Biochemist: The target is a putative quinol monooxygenase from Actinoplanes.

Target sequence: MTSTTDATGQILLILTYTLGEQDRETFERIAGAHAAAADTYPGCIRFDLGRDVLHPGRYQLVEQWQNTADLEAHGESEAFHRTMAALKQCPTLQVKRDRYEIA

Starting minibinder: SIRKLSSYSFSFSPSPEGIAALEKRIEALDRYLKEHPERLDADIRDMTLYMYGLFDLGYSKAAESVLEAIIKKLRQ

In silico complex, binder last:
């Protein structure tokens, strides 16, 4: 087994968000601001928030991180905690979180 | 190549459920993982940190959902 053939190192997250109609504008503002600042998150390679044109109120966020440590540090950051706390304004929010490792 | 590490869902809706009961389950999981550090791999660690954050912010239903996903993964 060689290290070059194992899926180790980078982390890919795919978050699928579903919002009731009353929360969509607020969610887009909060989540959009979080995504817009992504060039300030150490180790963040990709942080793309998209609206599903076929399913109103559904969104995908694609995150890619250099390593587990950088993702973990972001999860402990004030920016992340501020965003999560602000999402209390969106009680209809439902989240699916898929995590992958990329070689 | 791409390998799936975890997949789970949760809701941000407020929950009137008993916080004390959930807290005891979280404490039991924490004790288990301290007693079995070989089970605390990077994936379980990610899920537990996320669960703690949700619980601390008052998202009890979401934290419980992540707890259930952790338990399911530990049974595999």
């Amino acid at each position: 087994m060689t290290s070059t053939t194992d899926a180790t190192g980078q982390i890919l997250l795919i978050l699928t968000y579903t919002l009731g109609e009353q929360d969509r504008e607020t969610f887009e503002r909060i989540a959009g601001a979080h995504a817009a600042a992504a060039d300030t998150y150490p180790g963040c390679i990709r942080f793309d928030l998209g609206r599903d044109v076929l399913h109103p109120g559904r969104y995908q966020l694609v995150e890619q991180w250099q390593n587990t440590a950088d993702l973990e540090a972001h999860g402990e950051s004030e920016a992340f905690h501020r965003t999560m706390a602000a999402l209390k304004q969106c009680p209809t929010l439902q989240v699916k979180r898929d995590r992958y490792e990329i070689a | 190549s791409i390998r799936k590490l975890s997949s789970y869902s949760f809701s941000f809706s407020p929950s009137p459920e008993g916080i004390a009961a959930l807290e005891k389950r979280i404490e039991a999981l924490d004790r288990y993982l301290k007693e079995h550090p070989e089970r605390l791999d990077a994936d379980i660690r990610d899920m537990t940190l996320y669960m703690y954050g949700l619980f601390d912010l008052g998202y009890s239903k979401a934290a419980e959902s992540v707890l259930e996903a952790i338990i399911k993964k530990l049974r595999q």

Structural biologist: All the structures here are computed, so every effect on binding is a prediction too, not a measurement.

Biochemist: What do L5A, G53A and Y59F do to the binder?

Structural biologist: The modelled interaction gets much stronger, and this mutant becomes the parent. Ala5, in the binder's strand, keeps its backbone hydrogen bond and packing with target Arg99 but leaves Tyr100 and Glu101. Ala53, in the second helix, grazes target Phe80 and His81, and alanine generally stabilizes helices better than glycine. Loop residue Phe59 still lies against target Met84 and Lys88, without tyrosine's hydrogen bonds. Binder Asp43 loses its salt bridge to target Arg99 and sits near Glu101. The contacts don't obviously explain the gain.

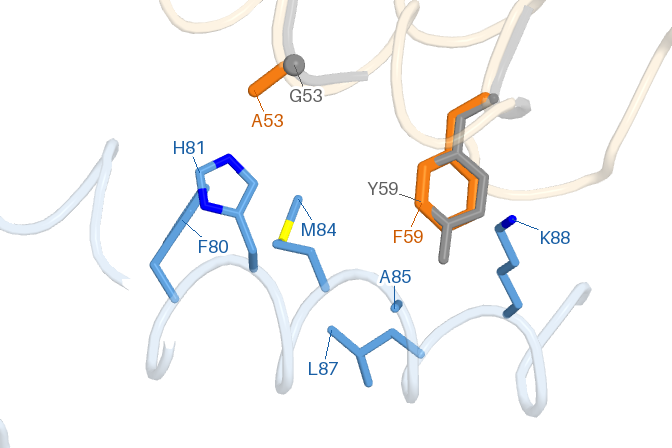
Y59F and G53A near target Phe80, His81, Met84 and Lys88, with old side chains gray, new ones orange and target residues blue. Here and below, any dashes link polar atoms that lie close in one sampled model; the description keeps to bonds found in a majority of the models.

Biochemist: And I2H with R3I, at the start of the strand?

Structural biologist: They come out far behind in the prediction. Binder Arg3 loses its salt bridge to target Glu101, and Ile3 lies against Tyr100 and Ile102 instead. The backbone bonds to target Ala103 and Glu101 each move along one binder residue, suggesting that the strand pairing slips.

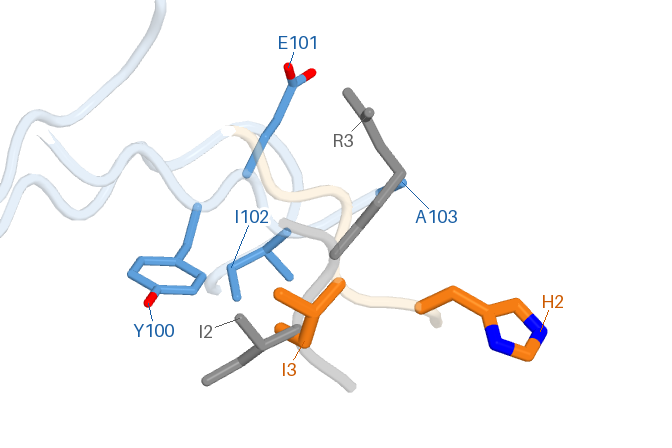
R3I and I2H beside target Tyr100 through Ala103.

Biochemist: How about F12H, D43F and L49F?

Structural biologist: These are predicted to destabilize the complex severely, and no reliable arrangement emerges. In the parent, loop residue Phe12 nestles among target Met84, Leu87, Leu93 and Val95. Polar histidine may suit that greasy patch poorly, though either new phenylalanine could also be responsible.

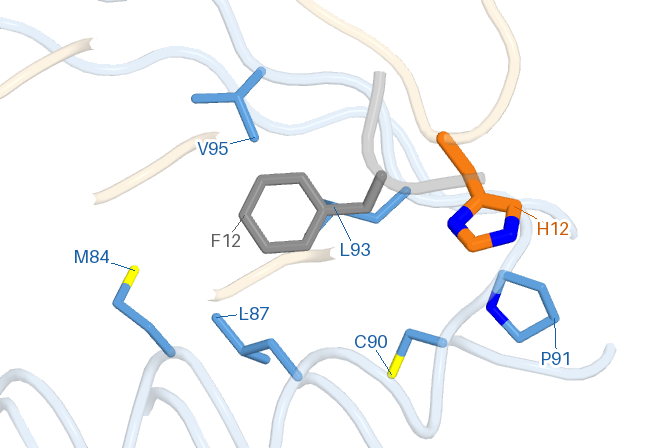
F12H among target Met84, Leu87, Leu93 and Val95.

Biochemist: What happens with R3L, K4T and F10I along the strand?

Structural biologist: The modelled interaction gets much weaker. Leu3 touches target Glu101 but cannot form arginine's salt bridge. Thr4 gives up lysine's contact with target Tyr100, and Ile10 keeps only the backbone bond to target Val95. Binder Ala5 also lets go of target Arg99, so the damage may be spread along the strand.

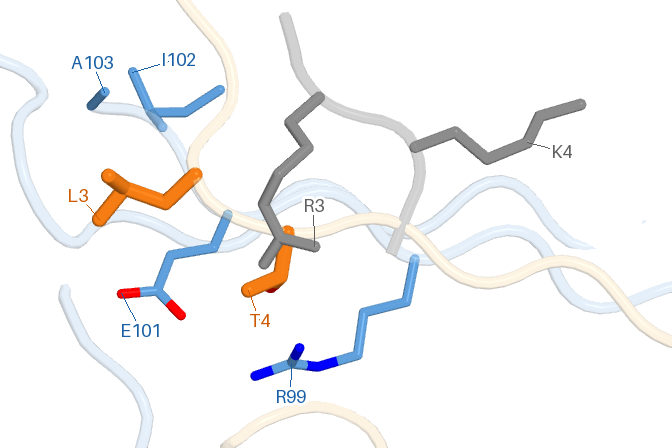
R3L and K4T near target Arg99 and Glu101, with the old binder laid onto the new pose.

Biochemist: Suppose we take S6Q and F59L.

Structural biologist: That mutant comes out behind in the prediction. Gln6 adds a hydrogen bond to target Arg97, but Leu59 retains only Lys88 of its two target partners. Losing the aromatic ring's contact with Met84 may outweigh the new bond.

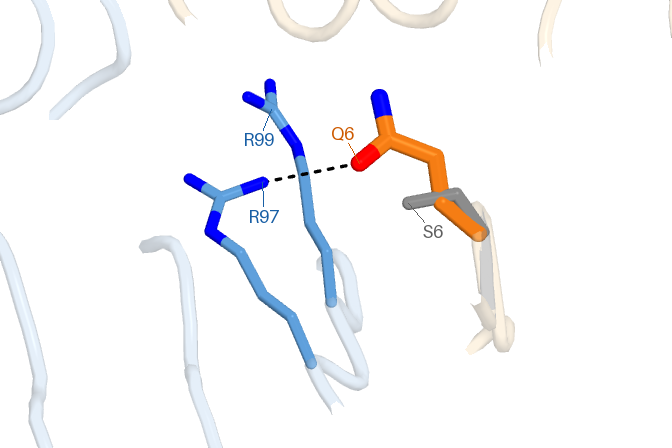
S6Q beside target Arg97 and Arg99.

Biochemist: What about S6Y with R45K?

Structural biologist: The prediction puts it far behind, with no dependable placement of the binder. The parent's Ser6 bonds to target Arg99 through the backbone, and its helical Arg45 pairs with target Glu72. Tyrosine might crowd the strand, or the shorter lysine might reach Glu72 less well.

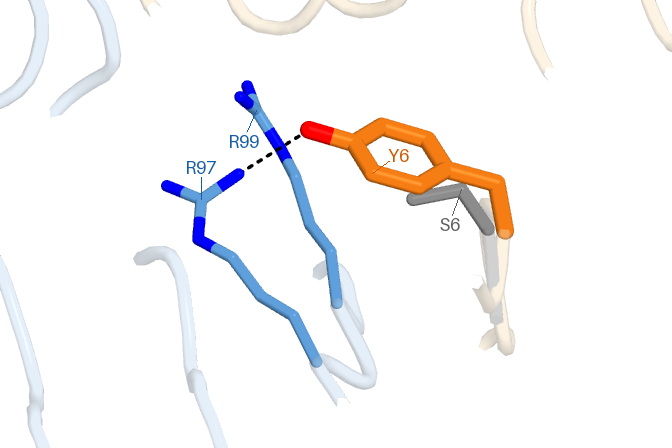
S6Y beside target Arg97 and Arg99.

Biochemist: And R3W, K4E and S9P?

Structural biologist: They are predicted to destabilize the complex greatly, leaving its geometry uncertain. Tryptophan cannot replace Arg3's salt bridge to target Glu101, and glutamate reverses the charge of binder Lys4. Proline replaces a serine that only brushes target Val95 and Lys96, but it lacks a backbone NH and could distort the strand.

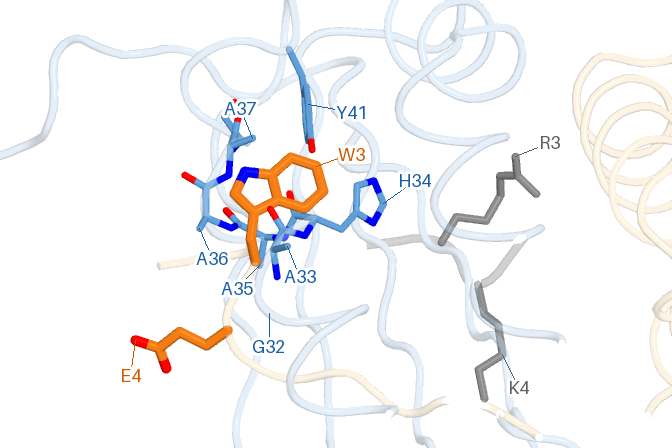
R3W and K4E, with the mutant laid onto the parent's pose and target Gly32 through Ala38 and Tyr41 drawn.

Biochemist: How do F10Y and R45M fare?

Structural biologist: The modelled interaction weakens sharply. Tyr10 preserves phenylalanine's packing and backbone bond with target Val95, whereas uncharged Met45 hardly reaches target Glu72. The lost salt bridge is the likelier cause, although the added hydroxyl could contribute.

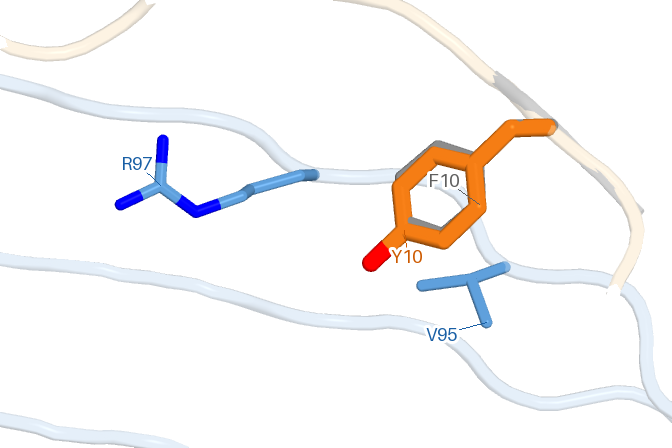
F10Y beside target Val95 and Arg97.

Biochemist: What about D41T and D43N, where the second helix begins?

Structural biologist: They are predicted to stabilize the complex, and this mutant becomes the parent. Position 41 has no lasting target contact either way. Binder Asp43 sits close to target Glu101, so neutral asparagine plausibly relieves a repulsion at little change in size, though the two mutations aren't separated. Binder Lys4 also gains contact with target Asp98, and Ala5 with Glu101.

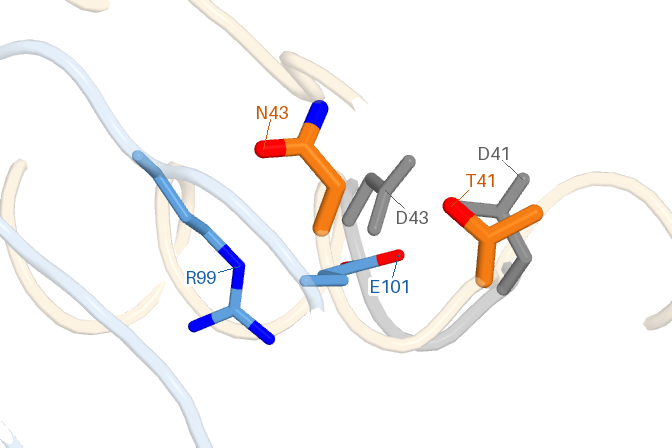
D43N and D41T, shown with target Arg99 and Glu101.

Biochemist: Now Y8H, S9E and L54R?

Structural biologist: That combination falls far behind in the prediction, without a trustworthy pose. The parent's Tyr8 lies along target Arg97 and hydrogen-bonds to it, which the smaller histidine may not reproduce. Arg54 would also bring charge near the target's hydrophobic Met84. The share owed to Glu9 is unclear.

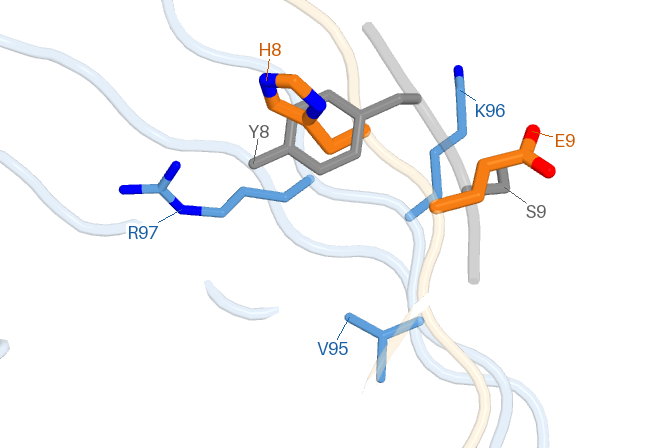
Y8H and S9E alongside target Val95, Lys96 and Arg97.

Biochemist: And A42I with L49Y, in the second helix?

Structural biologist: The modelled interaction gets far weaker. Ile42 presses on target Thr68, which alanine only skims, and Tyr49 rests on target Glu72 as leucine does. Binder Lys4 loses target Asp98. Extra bulk may unsettle the helix, but the contacts hardly account for so large a drop.

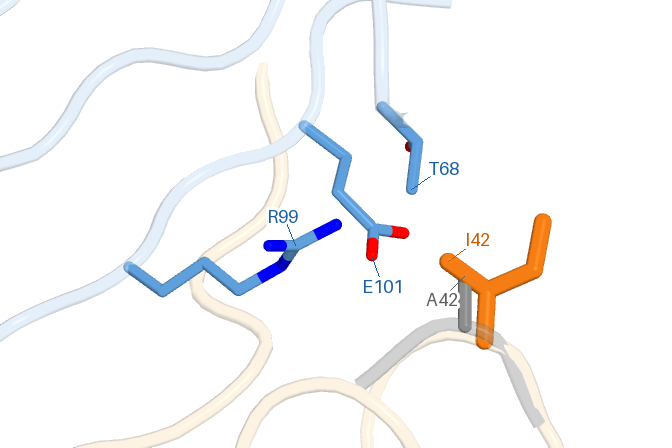
A42I near target Thr68, Arg99 and Glu101.

Biochemist: What do I19A, A21E and L57A do?

Structural biologist: They come out about level in the prediction, so the parent stays. Positions 19 and 21, in the first helix, make no persistent target contact. Ala57 keeps the backbone bond to target Lys88 but loses Met84, which binder Leu54 now covers, perhaps compensating.

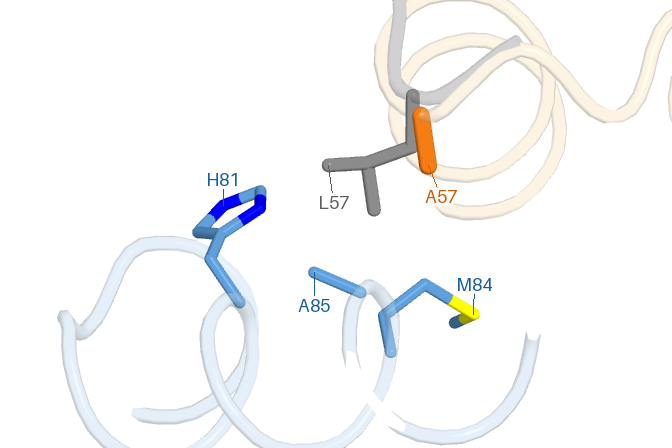
L57A near target His81, Met84 and Ala85.

Biochemist: How about K4R, S9N and L54V?

Structural biologist: A large destabilization is predicted, with no convincing docked structure. The parent's Lys4 lies against target Asp98 and Tyr100, while Ser9 and Leu54 touch the target only lightly. Arginine keeps the charge and valine is a poorer helix former than leucine, but the parent's contacts don't explain this result.

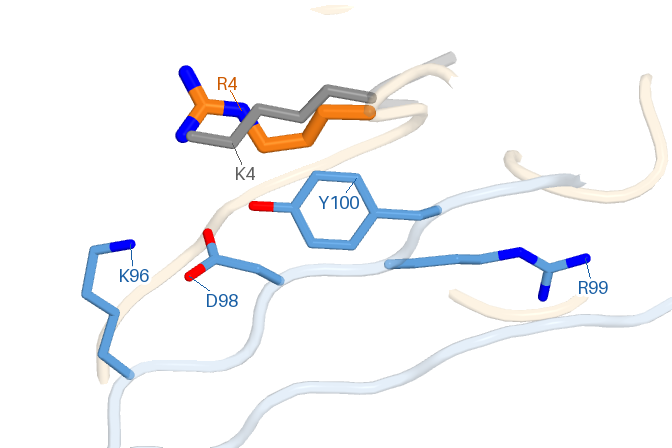
K4R near target Lys96, Asp98 and Tyr100.

Biochemist: And K4E with D46S?

Structural biologist: The modelled interaction becomes much weaker. Glu4 still touches target Tyr100 but puts negative charge beside Asp98. On the helix, Asp46's salt bridges to target Arg97 and Arg99 give way to serine's hydrogen bond with Arg99. Both mutations appear to spoil the charge match.

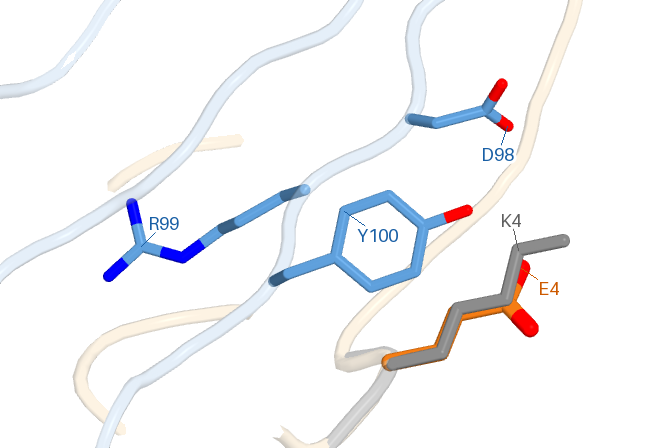
K4E beside target Asp98 and Tyr100.

Biochemist: What about E17A, A42S and K61D?

Structural biologist: They land far behind in the prediction. Ser42 gains contact with target Thr68 and a hydrogen bond to Arg99, while positions 17 and 61 remain off the interface. Binder Phe59 loses target Met84, although Tyr50 and Leu54 pick it up. The helix may shift, but the cause is unclear.

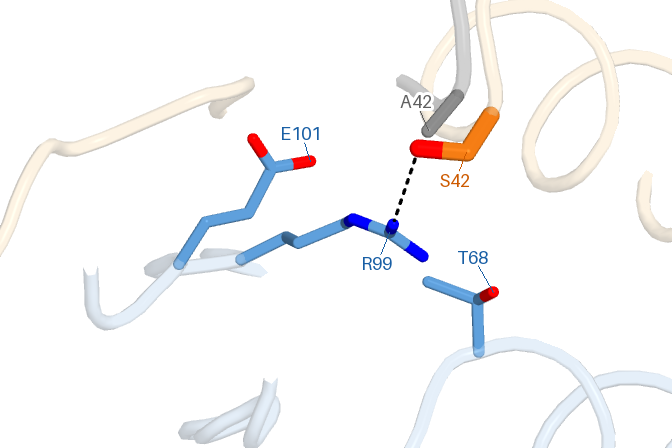
A42S near target Thr68, Arg99 and Glu101.

Biochemist: And S13G, P14Y and L49P?

Structural biologist: The complex is predicted to be far less stable, and no pose is credible. Proline probably disrupts the helix where the parent's Leu49 meets target Glu72. The other two mutations may loosen the loop, where Ser13 makes a backbone bond to target Pro91.

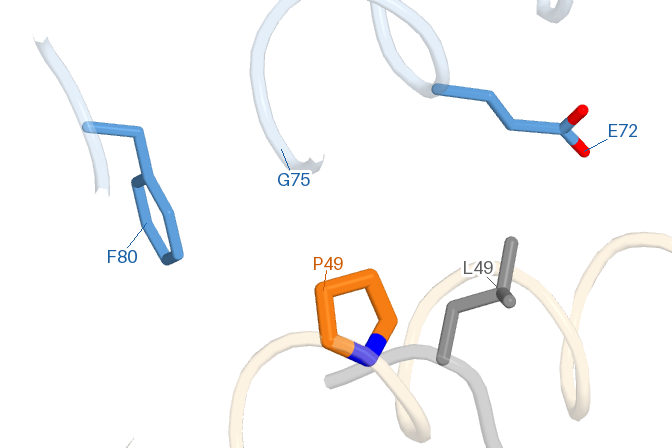
L49P near target Glu72, Gly75 and Phe80.

Biochemist: What do F10W and F12V do?

Structural biologist: The modelled interaction is essentially unchanged, and the parent is kept. Val12 loses target Met84, Leu87 and Val95, holding Leu93 and gaining Pro91, while binder Ser13 loses its bond to Pro91. The larger Trp10 keeps target Val95 and reaches Met84, so one side chain's growth may offset the other's shrinkage.

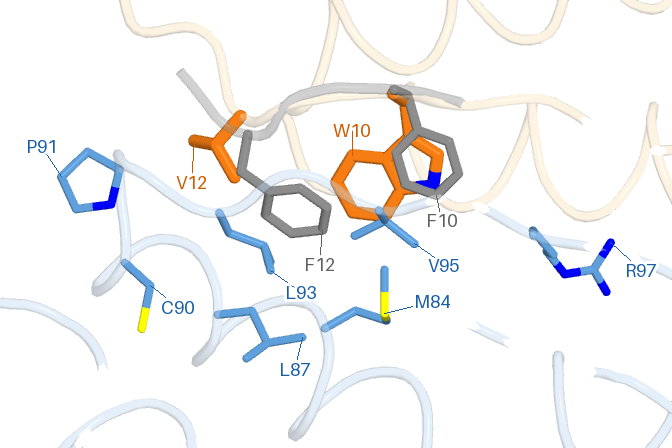
F12V and F10W among target Met84, Leu87, Pro91, Leu93 and Val95.

Biochemist: Which design is best overall?

Structural biologist: The one carrying L5A, D41T, D43N, G53A and Y59F. It comes out far ahead of the start in the prediction, with a confidently modelled interface.

Its sequence: SIRKASSYSFSFSPSPEGIAALEKRIEALDRYLKEHPERLTANIRDMTLYMYALFDLGFSKAAESVLEAIIKKLRQ

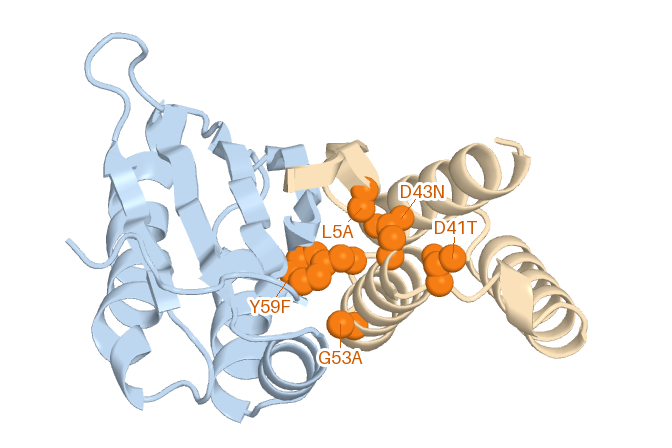
The whole complex, with the target pale blue, the binder pale orange and side chains that differ from the start as orange spheres.

Biochemist: So what does this target want from a binder?

Structural biologist: The predictions favor a strand paired backbone to backbone with the target's Val95 to Ala103 stretch, backed by a helix. Charges should be complementary: binder Arg3 with target Glu101, Lys4 near Asp98, Arg45 with Glu72, and Asp46 with Arg97 and Arg99. Binder Tyr8 and Tyr50 supply aromatic rings against target Arg97. Binder positions 10, 12 and 59 should cover target Met84 and its neighbors with hydrophobic side chains, with some freedom to trade bulk between 10 and 12. Alanine suits binder positions 5, 42 and 53, and neutral asparagine suits 43.

The models argue against acidic groups near target Asp98 or Glu101, broken salt bridges at binder positions 3, 45 and 46, and proline within the strand or helix. Every mutant combines several mutations, so these preferences remain inferences.